Scientist: The target is a minor tail protein: MTHPDTDPDNPVNAMNGDEFPLPAVLTVLVGSNDRPFCTLGNLYRILGFLLKDRSVDPDDPDARGIPRAELIDEAIDVCRPWIVKQRPDLAVVAKTRATTDTGILSWIAEQESRFGATVTLAPLPKGGSK

The starting minibinder is: FSLEGVLTELGRLYVDFVYWKYFHKFLGRERLRRMSKEEQDRLYSELTRRVEEIYLSSKSQEEFQRRAKEAFREVVRRLN

Predicted structure:
């Protein structure tokens, strides 16, 4: 029997999770390459939490933590399959066809009705262990 | 895009995202290190206002991004 404390997929390990607004999660899943559904700060927070990589000094221009666009896209590509693994029900969400602000807001509200206003996620397991 | 000519909360998020995307692309770390906080704040205010105007007048994502990129190029050229 696998000991609960050492299994990275064990619900006890998921208790280190945090809640994120569904729009931030959807930005990682289906929205980030074209258009965010959340603030840039919330996008950094979810990516930093999932990757456990946050070294940002908001007062230092060289270390403000505003990543280059390619770093954001790379982080999203890494995190997307991990979110789907934790919440496979979200894999059915297709990219919105809406092109107007009002249409996108309506689509977001529809997803919130389907899946709830928040999603609880655990960070990616550290490499080399399992 | 905006149908009413009004900047929604979602539109503001997009303007901010595009601003920071092109901010890093066109300014680079070396120029940022040489700029004072006051200079950066003035640049932010000018470019954010400009990108917002472009967002409100654009009819597509392609048009918006093309025009925003040109605005960044213009402002960066004046810094040289």
């Amino acid at each position: 029997m696998t000991h609960p404390d050492t299994d990275p997929d064990n619900p006890v390990n998921a208790m280190n999770g945090d809640e994120f607004p569904l729009p931030a999660v959807l930005t990682v899943l289906v929205g980030s390459n074209d258009r965010p559904f959340c603030t840039l700060g919330n996008l950094y927070r979810i990516l930093g939490f999932l990757l456990k990589d946050r070294s940002v000094d908001p007062d230092d221009p060289d270390a403000r933590g505003i990543p280059r666009a390619e770093l954001i896209d790379e982080a999203i590509d890494v995190c997307r399959p991990w979110i789907v693994k934790q919440r496979p029900d979200l894999a059915v969400v297709a990219k919105t066809r809406a092109t107007t602000d009002t249409g996108i807001l309506s689509w977001i509200a529809e997803q919130e009705s389907r899946f709830g206003a928040t999603v609880t996620l655990a960070p990616l397991p550290k490499g080399g262990s399992k | 895009f905006s149908l009413e000519g009004v900047l929604t909360e979602l539109g503001r998020l997009y303007v901010d995202f595009v601003y920071w995307k092109y901010f890093h692309k066109f300014l680079g770390r070396e120029r940022l290190r040489r700029m004072s906080k006051e200079e950066q704040d003035r640049l932010y205010s000018e470019l954010t206002r400009r990108v917002e105007e472009i967002y409100l007048s654009s009819k597509s994502q392609e048009e918006f991004q093309r025009r925003a990129k040109e605005a960044f190029r213009e402002v960066v050229r004046r810094l040289n």

All structures and binding outcomes here are computed predictions, not measurements.

The first variant changes binder Trp20 to His and Gln65 to Ile. Trp20 rests on target Leu40 and Ile66, while Gln65 grazes target Asp34. Does the binder hold on any differently?

Colleague: It is predicted to hold on better, and becomes the baseline. His20 meets target Leu40 and Ala69 and hydrogen-bonds to target Tyr44. Ile65 lies against target Asp34, and binder Lys21 gains a salt bridge to target Asp73. Either mutation could be responsible.

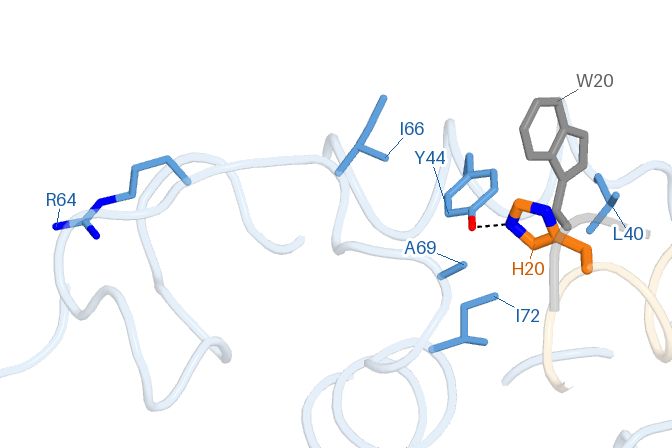
Trp20 to His near target Leu40, Tyr44 and Ala69, with the old side chain gray, the new orange and target residues blue. Each close-up shows one of several predicted models, with close polar atoms joined by dashes; the text goes by what most predictions agree on, which may be fewer bonds.

Scientist: Binder Tyr55, on helix 3, hydrogen-bonds to target Asp101. What does Tyr55 to Leu do to affinity?

Colleague: Predicted affinity drops sharply, and no reliable pose emerges. Leucine lacks the reach and hydroxyl for that bond, which may explain it.

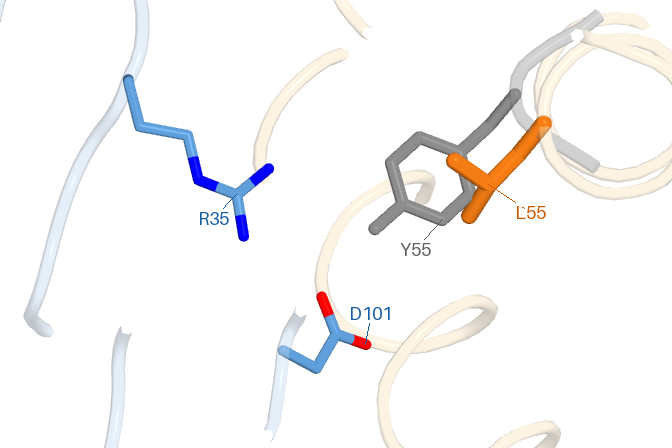
Tyr55 to Leu, overlaid on the earlier pose beside target Arg35 and Asp101.

Scientist: Binder Val18, on helix 1, just brushes target Asp34. Would Val18 to Asn hold more firmly?

Colleague: No, far less firmly in the prediction, with no dependable placement. So faint a contact explains little; perhaps asparagine destabilizes the helix.

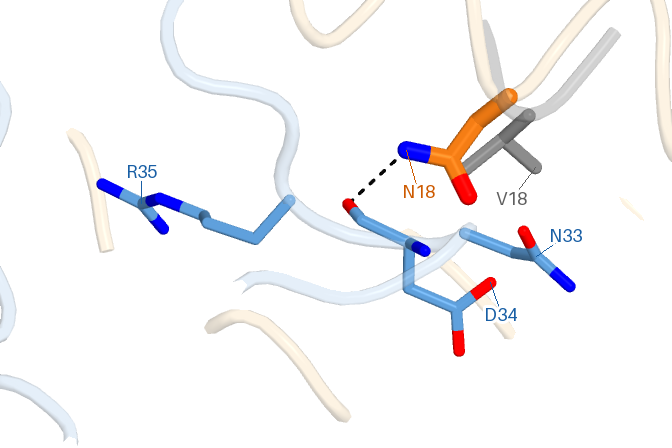
Val18 to Asn near target Asn33, Asp34 and Arg35.

Scientist: Binder Leu13 touches target Cys38 and Thr39, while Phe17 covers target Asp34, Pro36, Leu40, Leu43 and Ile72. Can Leu13 to Arg with Phe17 to Asn out-bind the baseline?

Colleague: No, it is predicted to fall far short, and its pose is uncertain. Polar side chains probably suit this largely hydrophobic patch poorly where the ring sat, though arginine may contribute too.

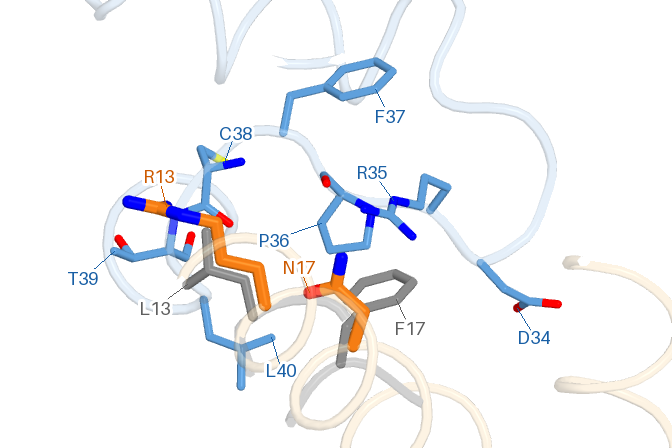
Leu13 to Arg and Phe17 to Asn, overlaid on the earlier pose near target Pro36, Cys38 and Leu40.

Scientist: Binder Ser2 skims target Asp101. Does Ser2 to Tyr, with Phe17 to Val over that hydrophobic patch, gain or lose affinity?

Colleague: It loses much of its predicted affinity and has no convincing pose. Valine is hydrophobic but may be too small to replace the ring; the effect of Tyr2 cannot be separated.

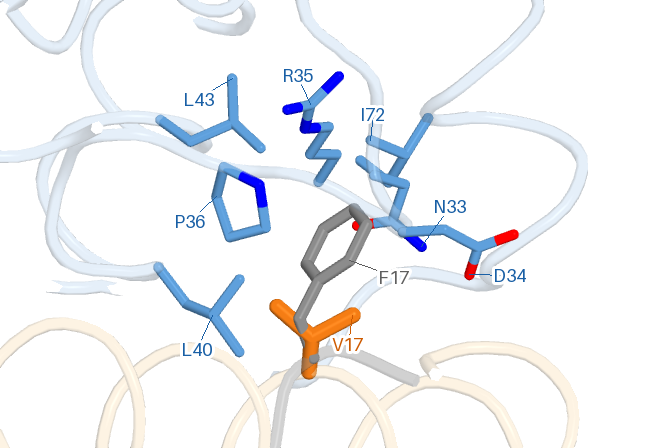
Phe17 to Val among target Pro36, Leu40, Leu43 and Ile72.

Scientist: Binder Asp16 grazes target Leu40. Binder Arg29 forms a salt bridge with target Asp59 and lies against target Glu70 and the like-charged Arg68. How would Asp16 to Thr with Arg29 to Asn change the interaction?

Colleague: It is expected to weaken it. Thr16 still grazes Leu40, but Asn29 makes no lasting contact. Losing the bridge and packing may outweigh any relief from repulsion.

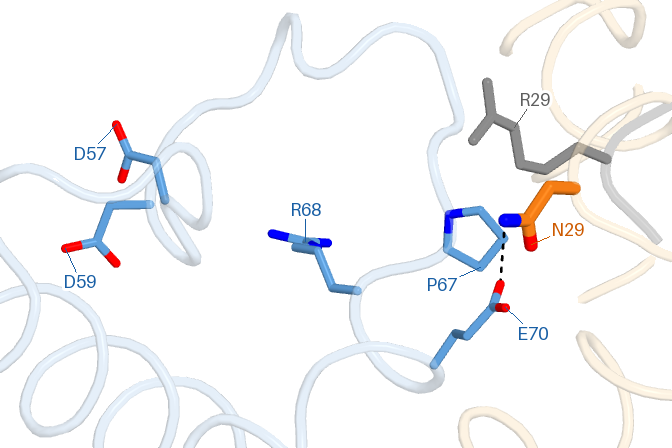
Arg29 to Asn near target Asp59, Arg68 and Glu70.

Scientist: Suppose we swap Asp16 to Phe, beside target Leu40, and His20 to Ile, replacing the hydrogen-bond partner of target Tyr44. Is the hold any different?

Colleague: Not really, as modelled, so the baseline stays. Phe16 settles against Leu40, while Ile20 only brushes target Tyr44 and Ala69. A gain may offset a loss.

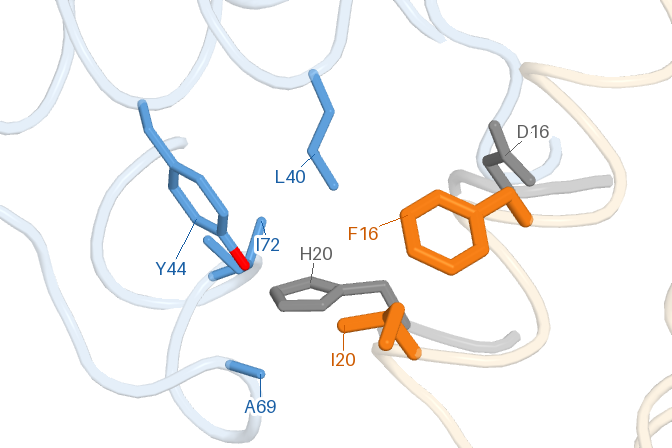
Asp16 to Phe and His20 to Ile near target Leu40, Tyr44 and Ala69.

Scientist: Binder Phe1 shares a backbone hydrogen bond with target Thr99, and Phe17 fills the patch around target Pro36. Evaluate Phe1 to Asn with Phe17 to Lys.

Colleague: Computed affinity falls steeply, leaving no trustworthy pose. Burying a charge among hydrophobic residues is a plausible cause, though neither mutation is isolated.

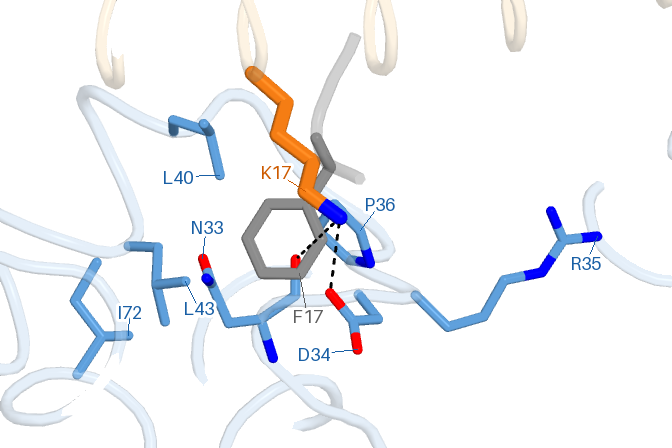
Phe17 to Lys among target Pro36, Leu40, Leu43 and Ile72.

Scientist: Binder Gln61 hydrogen-bonds to target Ser32 and the Asn33 backbone, and His20 to target Tyr44. Would His20 to Met with Gln61 to Met grip more firmly?

Colleague: No, the predicted grip is far weaker, with no clear placement. Methionine cannot readily replace those hydrogen bonds, which may be why.

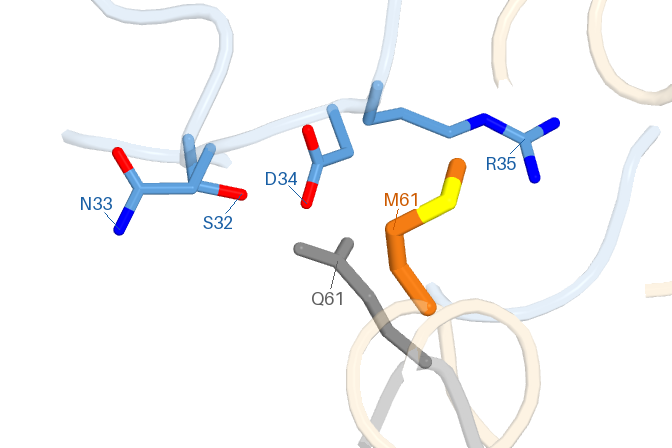
Gln61 to Met, overlaid on the earlier pose beside target Ser32 and Asn33.

Scientist: Binder Leu13 sits on target Cys38 and Thr39, and Tyr14 on target Asp34, Arg35 and Pro36. Can Leu13 to Asn with Tyr14 to Val out-bind the baseline?

Colleague: Yes, by a wide predicted margin, and both carry forward. Asn13 keeps leucine's contacts and hydrogen-bonds to the Cys38 backbone, while Val14 touches only Arg35. Binder Phe1 moves its backbone bond to target Asp101, and Leu10 reaches target Phe37. A smaller residue at 14 may let the helix seat better.

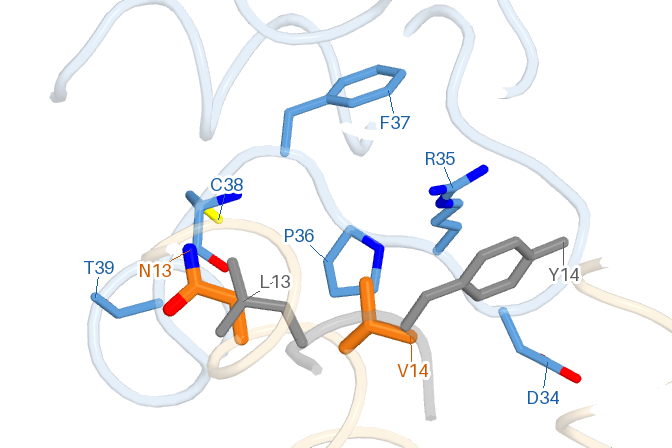
Leu13 to Asn and Tyr14 to Val beside target Arg35, Cys38 and Thr39.

Scientist: Binder Ala71, on helix 4, has no persistent target contact. Does Ala71 to Leu gain or lose affinity?

Colleague: It gains predicted affinity and joins the baseline. Leu71 also stays off the target, so contacts don't explain the gain.

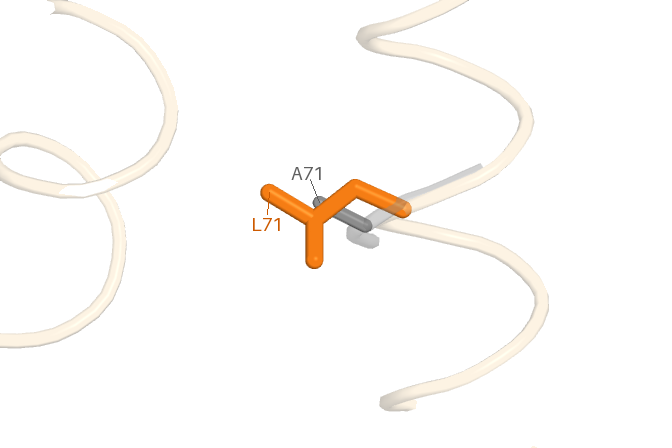
Ala71 to Leu, with no target residue close enough to draw.

Scientist: Binder Leu10 nestles among target Phe37, Asp101, Ile104 and Leu105, and His20 now rests on target Leu40. How would Leu10 to Asn with His20 to Leu change the interaction?

Colleague: It would greatly weaken it, by prediction. The binder shifts, leaving Asn10 grazing target Glu112 and Leu20 on target Thr39. Losing a hydrophobic anchor at 10 is a likely contributor.

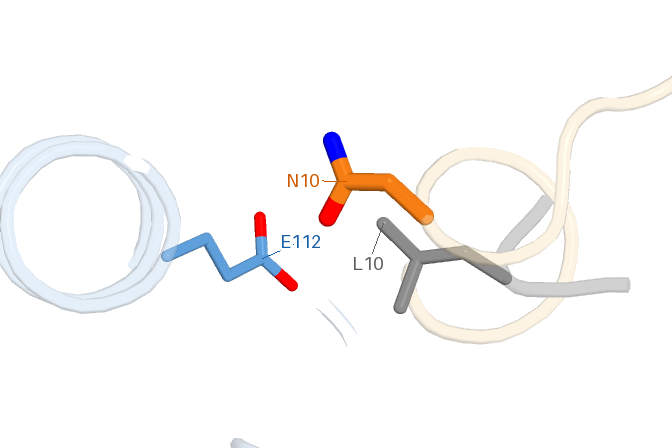
Leu10 to Asn near target Glu112, with the old binder overlaid on the new pose.

Scientist: Binder Tyr55 now hydrogen-bonds to target Arg35 and Asp101, and Ser2 skims the latter. With Ser2 to Asn and Tyr55 to Phe, does the hold change?

Colleague: Yes, the modelled hold is much weaker. Asn2 has no stable contact, and Phe55 only brushes Asp101. Since the ring remains, the missing hydroxyl is the main suspect, though Asn2 could matter.

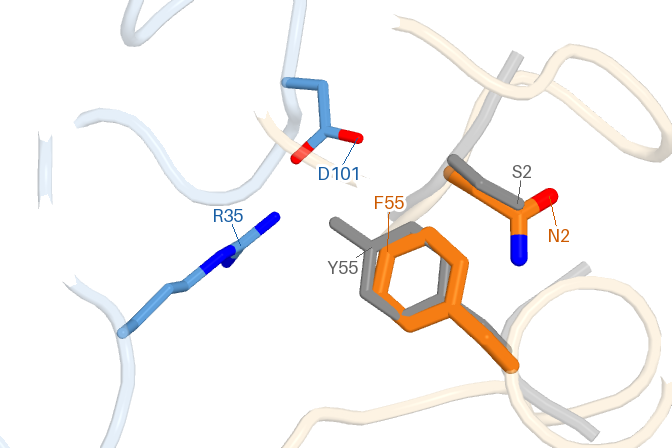
Ser2 to Asn and Tyr55 to Phe near target Arg35 and Asp101.

Scientist: Binder Gly11 lightly touches target Asp101, one of Tyr55's bonding partners. What is the effect of Gly11 to Lys with Tyr55 to Asn?

Colleague: Predicted affinity decreases greatly. Lys11 forms a salt bridge with Asp101, but the pose shifts, Asn55 loses touch with the target, and binder Thr8 loses its bond to Asp101. One charge pair apparently cannot replace that network.

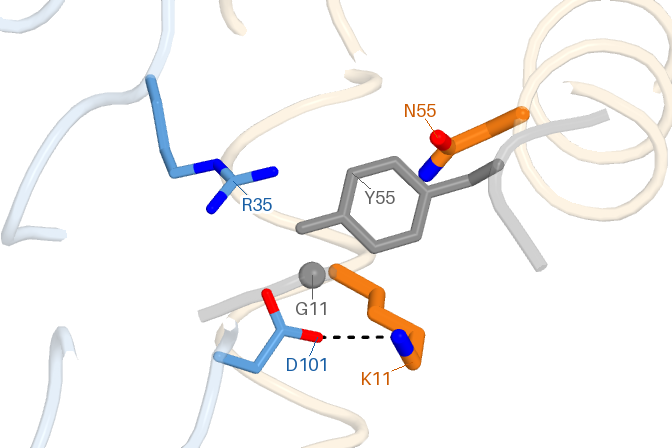
Gly11 to Lys and Tyr55 to Asn near target Arg35 and Asp101.

Scientist: Neither Glu4 nor Tyr19 of the binder consistently touches the target. Would Glu4 to Gly with Tyr19 to Val hold more firmly?

Colleague: Yes, more firmly in the prediction, making this the baseline. Neither new residue engages the target, but binder His20 regains its bond to target Tyr44, while Tyr55 loses its bond to target Arg35. Any benefit seems indirect.

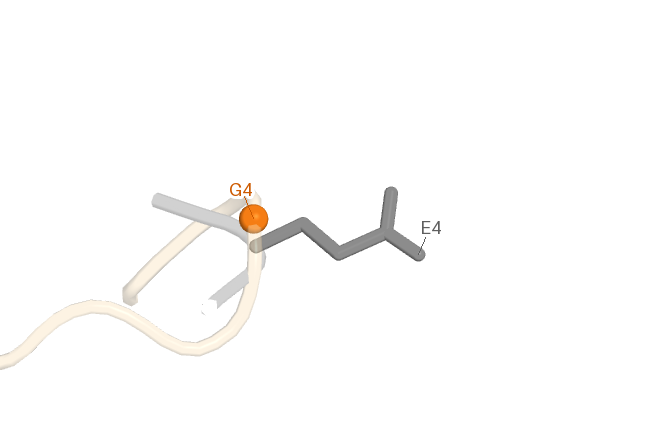
Glu4 to Gly, with no target residue close enough to draw.

Scientist: Binder Asn13 touches target Cys38 and Thr39, bonding to the Cys38 backbone. Can Asn13 to Leu out-bind the baseline?

Colleague: No, it is a predicted tie, so Asn13 stays. Leucine lies against target Phe37, Cys38 and Thr39, perhaps trading the bond for packing. This suggests that Tyr14 to Val drives the earlier paired gain.

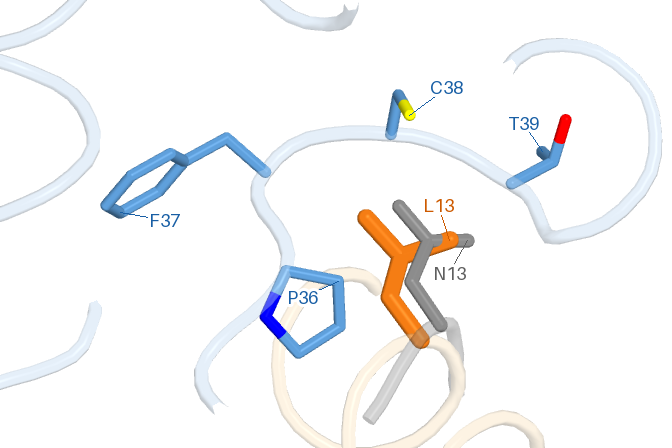
Asn13 to Leu beside target Phe37, Cys38 and Thr39.

Scientist: Binder Leu10 occupies the patch around target Phe37 and Ile104. Binder Lys21 touches target Ile72 and forms salt bridges with target Asp34 and Asp73. Does Leu10 to Phe with Lys21 to Arg gain or lose affinity?

Colleague: It loses predicted affinity heavily. Arg21 keeps both bridges, Phe10 trades Phe37 for target Arg35, and binder Val14 comes off Arg35. The larger ring may crowd the site, though arginine could share the blame.

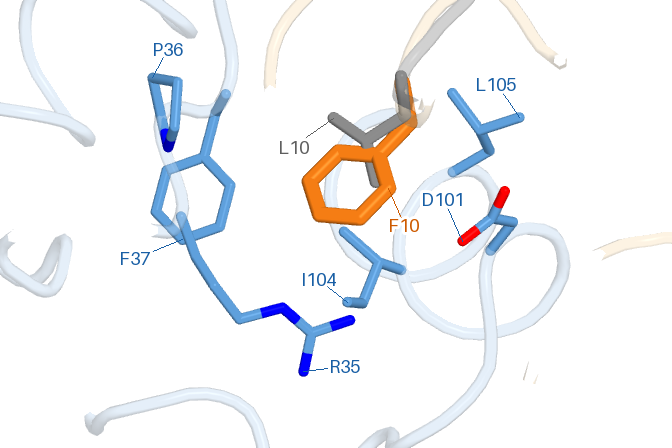
Leu10 to Phe among target Arg35, Phe37, Ile104 and Leu105.

Scientist: Which design is best overall?

Colleague: The one combining Glu4 to Gly, Leu13 to Asn, Tyr14 to Val, Tyr19 to Val, Trp20 to His, Gln65 to Ile and Ala71 to Leu. It is predicted to bind far better than the start: FSLGGVLTELGRNVVDFVVHKYFHKFLGRERLRRMSKEEQDRLYSELTRRVEEIYLSSKSQEEFIRRAKELFREVVRRLN

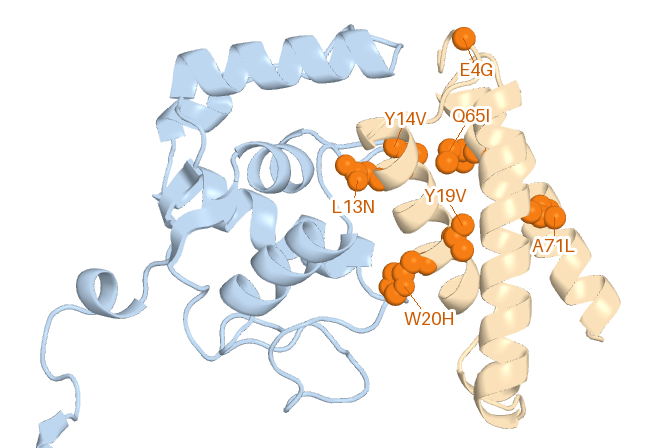
The final complex, with the target pale blue, the binder pale orange and side chains that differ from the start as orange spheres.

Scientist: What does this target want from a binder?

Colleague: The predictions favor two hydrophobic anchors on helix 1: Leu10 against target Phe37, Ile104 and Leu105, and Phe17 against target Pro36, Leu43 and Ile72. Between them, compact valine appears to suit position 14, and 13 accepts Asn or Leu.

Around these, the favored design pairs binder Tyr55 and Thr8 with target Asp101, Gln61 with the target's Asn33 to Arg35 loop, and Lys21 with target Asp34 and Asp73. Binder His20 bonds to target Tyr44, although Ile ties there when accompanied by Phe16.

The predictions argue most directly against Leu at 55 and Asn at 18. Paired mutations also caution, less conclusively, against small or polar residues at 17, polar or bulkier ones at 10, and removing the polar groups of Arg29, Tyr55 or Gln61.